Client: A phenylalanine stands out among the alanines on one helix of my target, an Asp23/Gls24 family envelope stress response protein from Corynebacterium.

The target sequence is: MMIDIDDATFAQAAVLAIDGVAAMHPGRYGEVALLYPNERVVGLKPLSRDGEEGLEAHVVVDVDAGRNVYDVAEAVRHAVRSATGLNVVDVTIGDVISSSQGASGPDNETKRQL

My starting nanobody is: DVQLQESGGGLVQAGGSLRLSCAASGSTSGIVIYGWWRQAPGKEREFVARILRNGLTDLADSVKGRFTISIDSAENTLALQMNRLKPEDTAVYYCFAVDYGDYWGQGTQVTVSS

The two are predicted to dock like this:
């Protein structure tokens, strides 16, 4: 099943508007994207679960927003469900950053796990 | 919790204009999507328009060019400007908002007479 590009674009923009989301995560090799003729929507990936179509959303979380990462993930899930009408949505936190300490903070790797 | 209250509905002649407002109160800082849906008698609720808090909009094809959606973030007020109204626009219009869950207003009646 192909998600309408307008819904995918709205979903990506909605996710980026969530407090605590720093960016869409493109996957380790740039593989996380919905692909359209002459366009790509980074951070969303098709998912099929038990015959039902859905999406994965991959994000970078900024811990300096002061939100629990599980709450950020739930906000992402609801935004994607609302924007696309799909019931099956998984959220992957691909990276965690601290914007107050810069991109190369000393303990960056300890915040990559939930 | 978020509370939504619509106003501005009423009776208007075909070709006329009407402006709906929706005041959001409560824990509104986490809301990323606002929108309007409508339901005519005997029909399912249908999408009308949505807007991200960053200003990005999406409108149903049936209302493009006639309706405009906007947010006054200082007032936490969503608006729907409806121009060139047609009898088929007659419906109860519902405000909605999304953060960790979906929130709906109670609806305001719009009636367009020929």
């Amino acid at each position: 099943m192909m998600i309408d590009i307008d819904d995918a674009t709205f979903a990506q923009a909605a996710v980026l508007a969530i407090d605590g989301v720093a960016a869409m995560h493109p996957g380790r090799y740039g593989e996380v994207a919905l692909l359209y003729p002459n366009e790509r929507v980074v951070g969303l990936k098709p998912l099929s679960r038990d015959g039902e179509e859905g999406l994965e959303a991959h994000v970078v979380v900024d811990v300096d927003a002061g939100r629990n990462v599980y709450d950020v993930a739930e906000a992402v899930r609801h935004a994607v469900r609302s924007a696309t009408g799909l019931n099956v949505v998984d959220v992957t936190i691909g990276d965690v950053i601290s914007s107050s300490q810069g991109a190369s903070g000393p303990d960056n790797e300890t915040k990559r796990q939930l | 919790d978020v509370q939504l209250q619509e106003s501005g509905g009423g009776l208007v002649q075909a070709g006329g204009s009407l402006r709906l407002s929706c005041a959001a109160s409560g824990s509104t800082s986490g809301i990323v999507i606002y929108g309007w849906w409508r339901q005519a008698p005997g029909k399912e609720r249908e999408f009308v328009a949505r807007i991200l808090r960053n200003g990005l909009t999406d409108l149903a094809d049936s209302v493009k060019g006639r309706f405009t959606i906007s947010i006054d973030s200082a007032e936490n007020t969503l608006a729907l400007q409806m121009n060139r109204l047609k009898p088929e626009d007659t419906a109860v219009y519902y405000c909605f908002a999304v953060d960790y869950g979906d929130y709906w207003g109670q609806g305001t009646q719009v009636t367009v007479s020929s």

How do they meet?

Consultant: All structures and outcomes here are computed predictions, with no binding measurements behind them. Numbering is sequential along each chain, not by antibody convention.

That phenylalanine, target Phe10, touches binder Ile33 in CDR1 and Arg50, Leu52 and Asp58 in CDR2. In CDR3, binder Tyr100 lies against target Arg67, Asp71 and Ala75. Each candidate carries substitutions in the parent, meaning the best nanobody so far.

Client: What happens with p.Ile33Asn and p.Leu52Asp?

Consultant: The modelled interface deteriorates sharply. Both original side chains rest on target Phe10 and Ala14, and the candidate has no reliable placement. Polar groups probably suit this hydrophobic patch poorly, since they shed water without gaining partners.

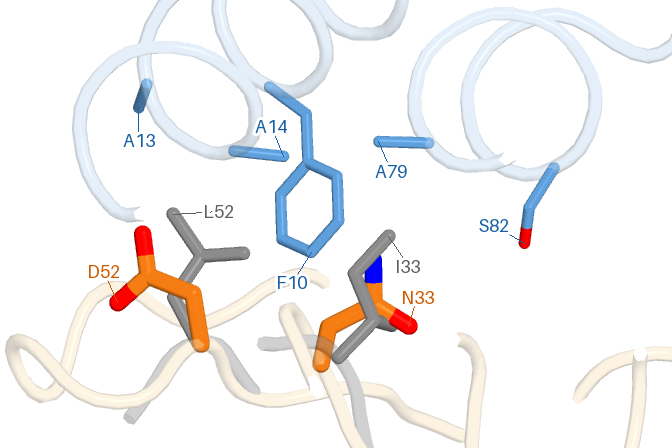
Substitutions p.Ile33Asn and p.Leu52Asp overlaid on the parent's pose near Phe10 and Ala14, with old side chains gray, new ones orange and target residues blue. Throughout, dashed lines are the polar contacts of just the one model drawn; some don't hold up in repeat predictions, and the text doesn't count them.

Client: And p.Ile33Val, p.Arg53Tyr and p.Tyr100Ala?

Consultant: That candidate ranks far lower, with its position uncertain. It gives up binder Arg53's salt bridge to target Asp19, removes the tyrosine ring and shortens a side chain touching target Phe10. Any of these could contribute.

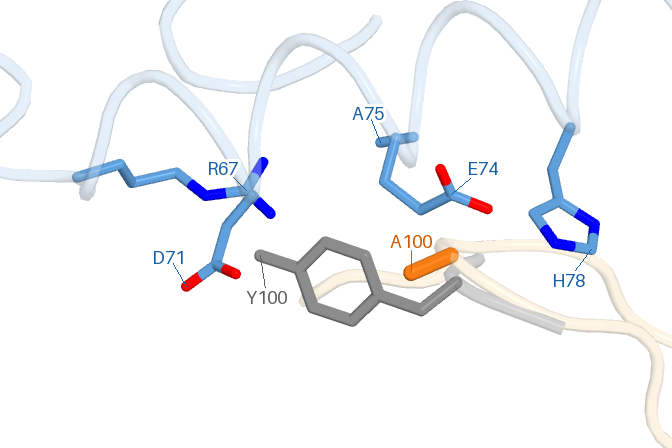
Substitution p.Tyr100Ala beside target Arg67, Asp71 and Ala75.

Client: What about p.Leu52Phe with p.Tyr100Asp?

Consultant: Predicted affinity is much lower, and no dependable complex emerges. Phenylalanine may crowd the leucine's place by target Phe10, while aspartate would replace ring packing with a negative charge near target Asp71.

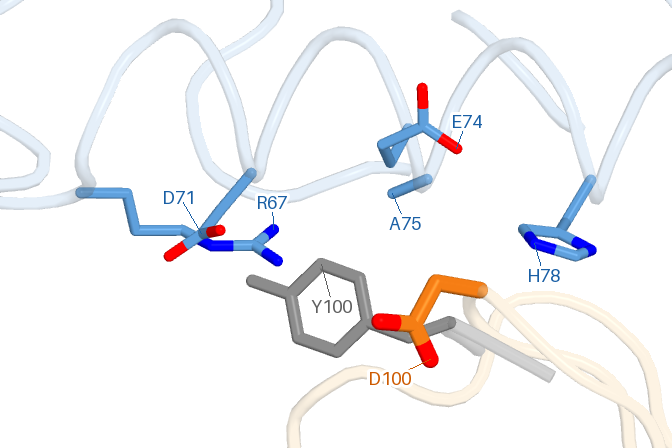
Substitution p.Tyr100Asp overlaid on the parent's pose near target Arg67 and Asp71.

Client: How do p.Arg53Trp and p.Asp58Arg fare?

Consultant: The modelled interface improves, making this the parent. Binder Asp58 sits uncomfortably near target Asp7, whereas Arg58 forms salt bridges with target Asp4, Asp6 and Asp7 and still touches Phe10. Binder Leu56 also gains contact with Phe10. Binder Trp53 loses the arginine's bonds to target Ala17 and Asp19, so the charge reversal is the likelier explanation, though it is not tested alone.

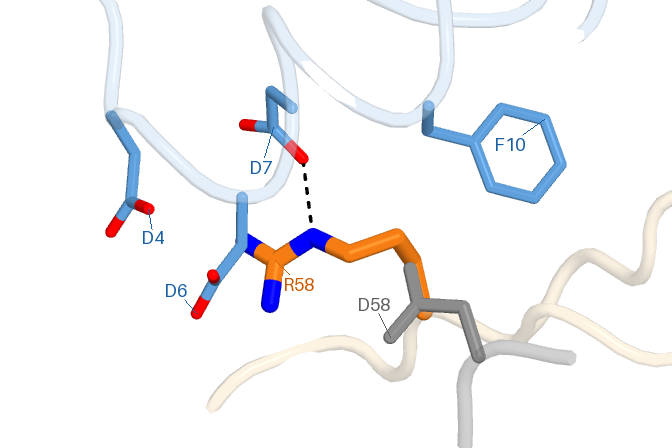
Substitution p.Asp58Arg with target Asp4, Asp6, Asp7 and Phe10.

Client: What follows from p.Arg50Ile and p.Phe96Gln?

Consultant: They are predicted to be severely damaging, leaving the pose unresolved. In the parent, Arg50 lies against target Phe10 and hydrogen-bonds to the backbone of Ser82 and Ala83, which isoleucine's side chain cannot do. Binder Phe96 only grazes Ser82, so the arginine may be the greater loss.

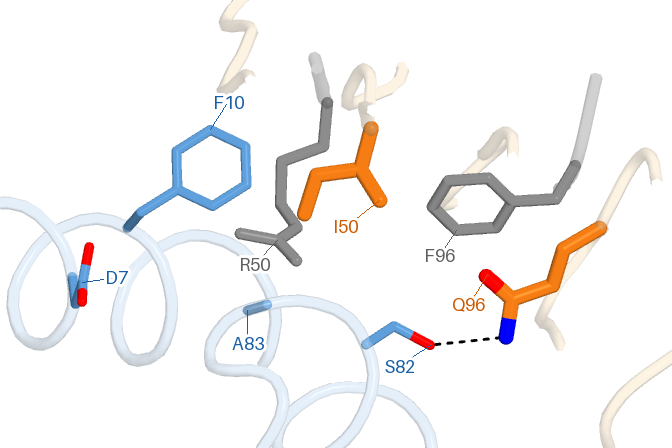
Substitutions p.Arg50Ile and p.Phe96Gln near target Phe10, Ser82 and Ala83.

Client: And p.Gly30Arg, p.Val98Thr and p.Gly101Arg together?

Consultant: Predicted affinity is much higher, and all are carried forward. Where glycine has no stable contact, binder Arg30 forms a salt bridge with target Asp19 and lies against target Arg67 despite their like charges. Binder Thr98 touches target His78 more lightly than valine does, and position 101 only brushes it either way. The new salt bridge plausibly helps, but the credit remains shared.

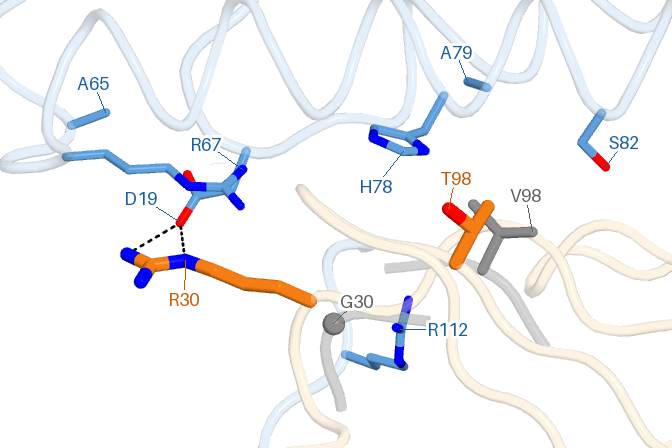
Substitutions p.Gly30Arg and p.Val98Thr with target Asp19, Arg67 and His78.

Client: What do p.Leu52Gln and p.Trp53Asp do?

Consultant: They give a far poorer predicted binder that cannot be placed with confidence. The parent's Leu52 covers target Phe10, Ala13 and Ala14, and its Trp53 now touches target Arg112. Losing hydrophobic cover is again a possible cause.

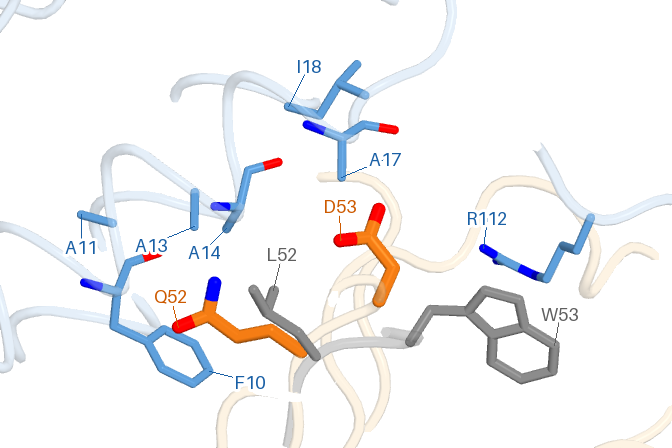
Substitutions p.Leu52Gln and p.Trp53Asp overlaid on the parent's pose near target Phe10, Ala14 and Arg112.

Client: How about p.Ile33Val with p.Tyr100Phe?

Consultant: This ranks lower. Valine keeps target Phe10 but loses the isoleucine's contacts with Ala14 and Ala79, and binder Arg58 loses its bridge to target Asp6. Phenylalanine preserves the tyrosine's contacts, which points tentatively to the shorter valine.

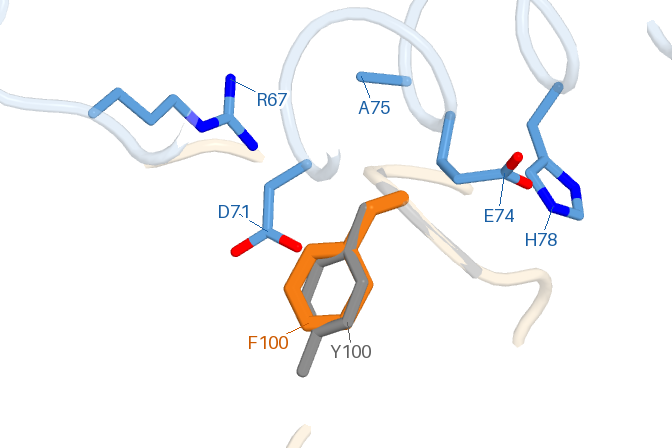
Substitution p.Tyr100Phe beside target Asp71, Glu74, Ala75 and His78.

Client: And p.Ile33Phe with p.Arg58Tyr?

Consultant: The modelled interface deteriorates greatly. Binder Phe33 retains target Phe10 but trades Ala14 and Ala79 for Ser82 and Ala83, suggesting that the ring fits differently. Binder Tyr58 merely skims the surface, without the arginine's salt bridges. A new bridge from binder Lys64 to target Asp6 apparently cannot compensate.

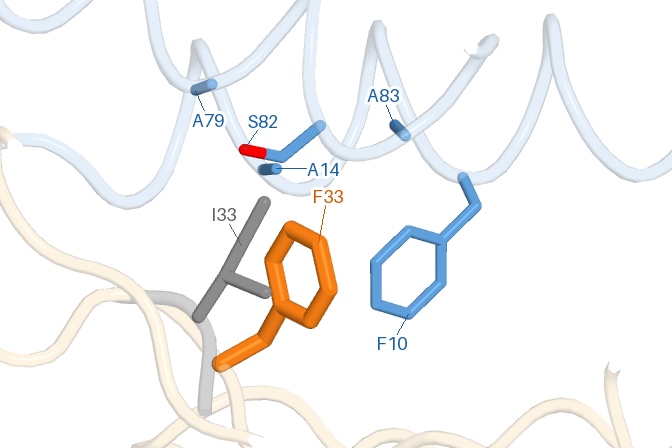
Substitution p.Ile33Phe among target Phe10, Ala14, Ala79, Ser82 and Ala83.

Client: What is the prediction for p.Arg58Phe and p.Asp102Ile?

Consultant: The pair ranks far lower, with no trustworthy arrangement. Phenylalanine cannot pair with the target's aspartates as arginine does, and isoleucine lacks the group with which binder Asp102 can hydrogen-bond to target His78. Both sites may need polar partners.

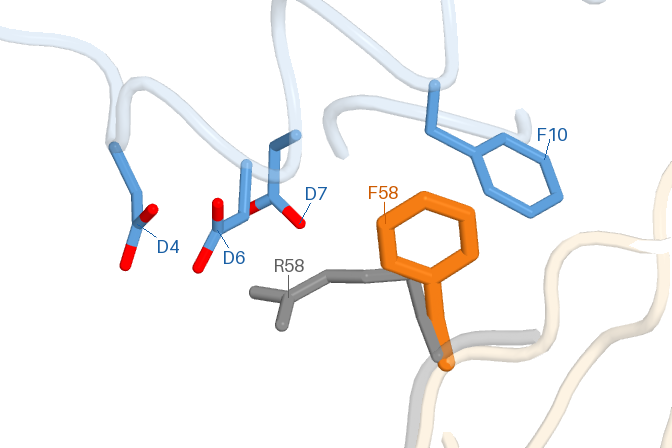
Substitution p.Arg58Phe overlaid on the parent's pose near target Asp4, Asp6 and Asp7.

Client: What about p.Arg30Leu and p.Arg101Gly?

Consultant: Predicted affinity is far lower. Leucine hardly reaches target Asp19, so that salt bridge goes, as do those from binder Arg50 to target Asp7 and binder Arg58 to target Asp6. Binder position 101 stays marginal, making position 30 the likelier cause, although both substitutions remove positive charge facing an acidic target.

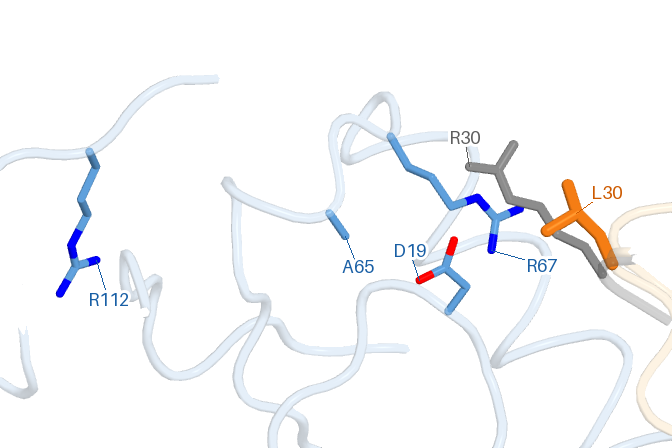
Substitution p.Arg30Leu near target Asp19 and Arg67.

Client: How do p.Ile31Gln and p.Phe96Tyr compare?

Consultant: They make a poorer predicted binder. Binder position 31 has no lasting contact in either form. Tyrosine replaces packing on target Ser82 with a hydrogen bond, but binder Arg30 loses its packing against target Asp19 and Arg67. An added hydrogen bond need not improve the whole interface.

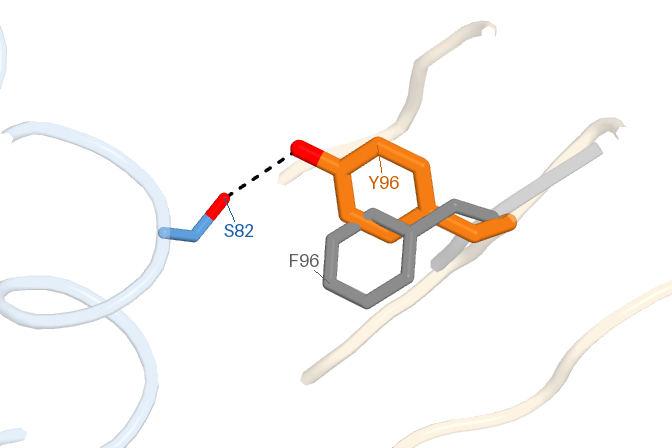
Substitution p.Phe96Tyr beside target Ser82.

Client: And p.Arg30Gly, p.Ile31Val and p.Tyr100Glu?

Consultant: The candidate ranks lower. Glycine forfeits the bridge to target Asp19, and binder position 31 remains uninvolved. Glutamate keeps the backbone hydrogen bond to target His78 and gains a salt bridge with target Arg67, but its closeness to target Asp71 may offset that gain.

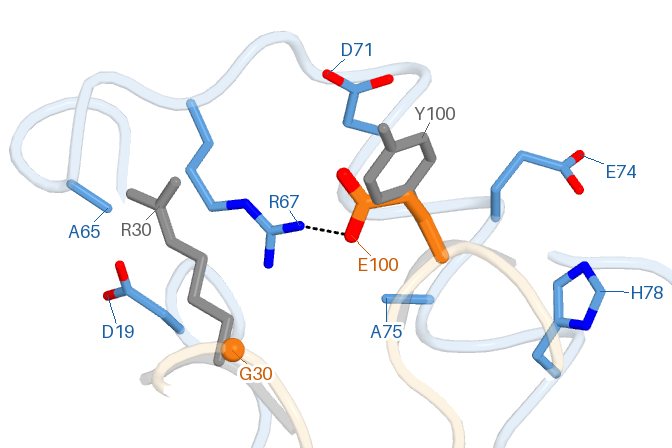
Substitutions p.Tyr100Glu and p.Arg30Gly with target Asp19, Arg67 and Asp71.

Client: What comes of p.Arg30Trp, p.Val32Asn and p.Leu56Trp?

Consultant: Together they are predicted to be very damaging, and the docking is uncertain. The bridge to target Asp19 is no longer possible, a polar residue replaces the valine against target Ala17 and Ile18, and a bulky ring replaces the leucine on target Phe10. Their effects cannot be separated.

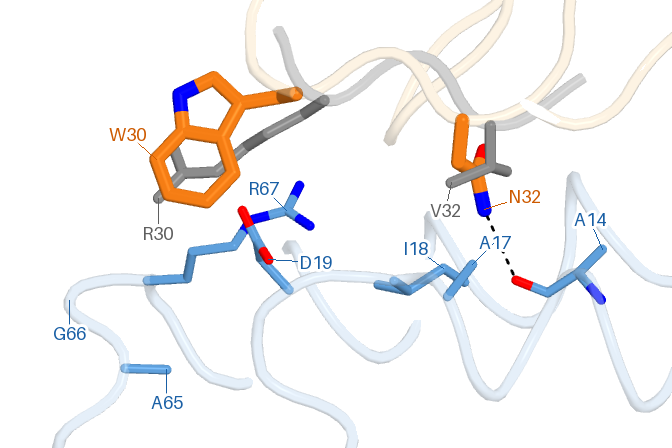
Substitutions p.Arg30Trp and p.Val32Asn near target Ala17, Ile18 and Asp19.

Client: What about p.Trp53Arg and p.Thr57Leu?

Consultant: This is a better predicted binder and becomes the parent. The restored Arg53 has no steady partner, whereas tryptophan touches target Arg112, and binder position 57 only grazes target Phe10 before and after. Binder Val32 gains target Ala14, while binder Arg50 loses its bridge to target Asp7. These contacts do not clearly explain the improvement.

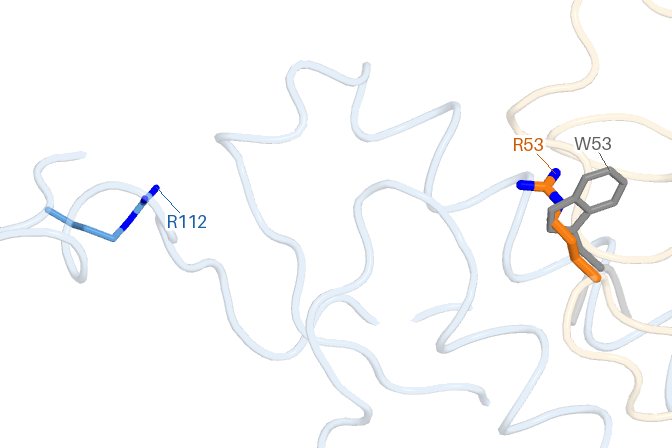
Substitution p.Trp53Arg with target Arg112.

Client: How do p.Arg30Asn and p.Val32Leu fare?

Consultant: The modelled interface deteriorates markedly. Asparagine loses target Asp19 and Arg67, while leucine keeps target Ala17 and Ile18 but loses Ala14. Binder Ile33 shifts from target Ala14 and Ala79 to Ser82 and Ala83, suggesting that the loop is displaced.

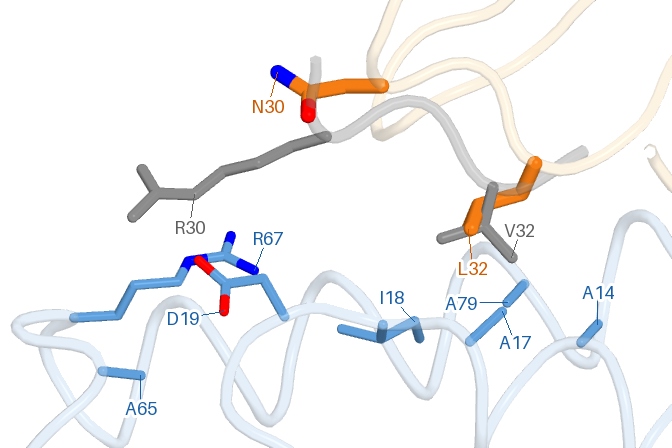
Substitutions p.Val32Leu and p.Arg30Asn near target Ala14, Ala17, Ile18 and Asp19.

Client: And p.Ile33Asn with p.Asp99Gly?

Consultant: Predicted affinity is much lower, with no convincing pose. Asparagine again replaces the isoleucine lying against target Phe10, Ala14 and Ala79, and glycine removes binder Asp99's salt bridge to target Arg67. Either loss could matter.

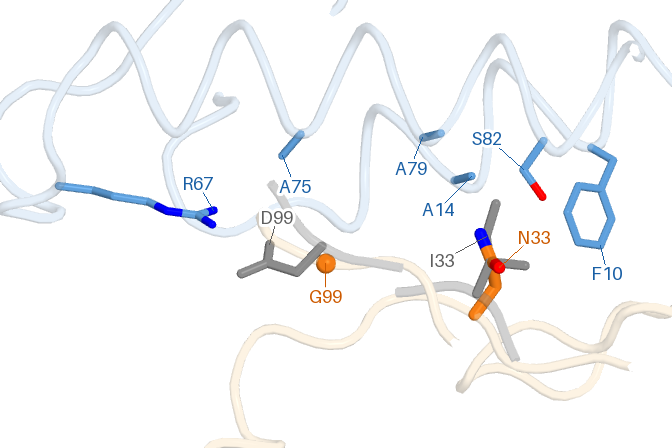
Substitutions p.Ile33Asn and p.Asp99Gly overlaid on the parent's pose near target Phe10, Ala14 and Arg67.

Client: What happens with p.Arg58Pro and p.Asp99Ser?

Consultant: They rank far lower, and the binding geometry is unclear. Neither new residue can keep the parent's salt bridges, from Arg58 to the target's aspartate cluster and from Asp99 to target Arg67. Proline may also distort the backbone.

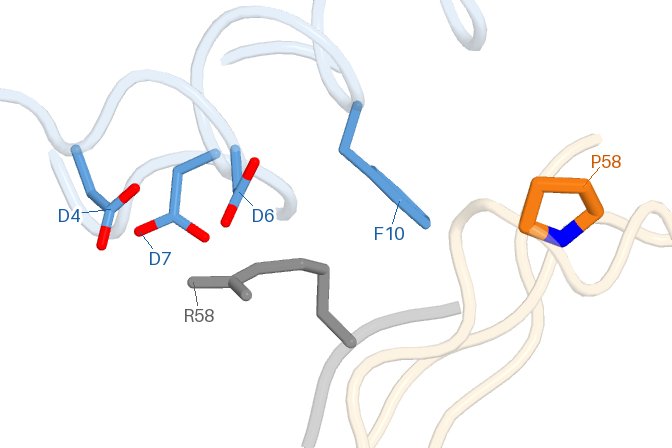
Substitution p.Arg58Pro overlaid on the parent's pose near target Asp4, Asp6 and Asp7.

Client: And p.Arg30Ala with p.Arg58Tyr?

Consultant: That combination is predicted to be highly damaging and yields no reliable complex. It removes the arginines facing target Asp19 and the Asp4, Asp6 and Asp7 cluster, so lost charge pairing is a reasonable inference.

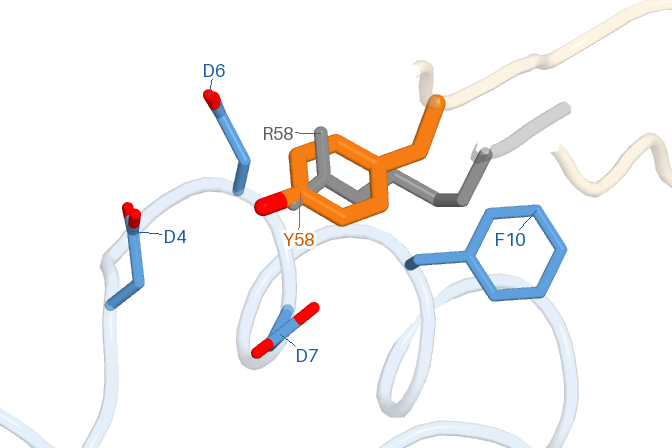
Substitution p.Arg58Tyr with target Asp4, Asp6, Asp7 and Phe10.

Client: Which design ranks highest overall?

Consultant: The parent carrying p.Gly30Arg, p.Thr57Leu, p.Asp58Arg, p.Val98Thr and p.Gly101Arg, with position 53 back to its original arginine. It ranks far higher than the start, and its interface is confidently predicted.

Its sequence is: DVQLQESGGGLVQAGGSLRLSCAASGSTSRIVIYGWWRQAPGKEREFVARILRNGLLRLADSVKGRFTISIDSAENTLALQMNRLKPEDTAVYYCFATDYRDYWGQGTQVTVSS

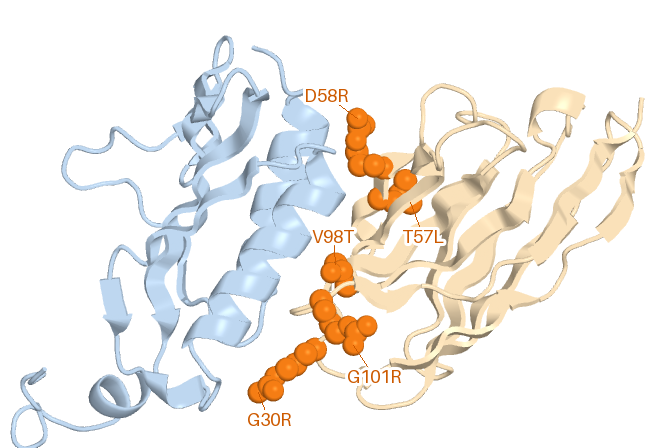
The whole final complex, with the target pale blue, the binder pale orange and side chains that differ from the start as orange spheres.

Client: So what does this target want from a binder?

Consultant: The predictions favor a hydrophobic center flanked by matching charges. Binder Val32, Ile33, Leu52 and Leu56 supply aliphatic cover for target Phe10, Ile18 and the nearby alanines. Size seems to matter, since candidates with either valine or phenylalanine at position 33 rank lower.

Around that center, they favor binder Arg58 facing target Asp4, Asp6 and Asp7, binder Arg30 facing target Asp19, and binder Arg50 bonding to the backbone of target Ser82 and Ala83. In CDR3, Asp99 pairs with target Arg67, Asp102 bonds to target His78, Phe96 rests on target Ser82, and the ring of Tyr100 lies over target Asp71 and Ala75.

They disfavor polar or bulkier residues in the center, removal of those arginines, and acidic side chains beside target Asp7 or Asp71. Because every candidate combines substitutions, each of these preferences remains an inference.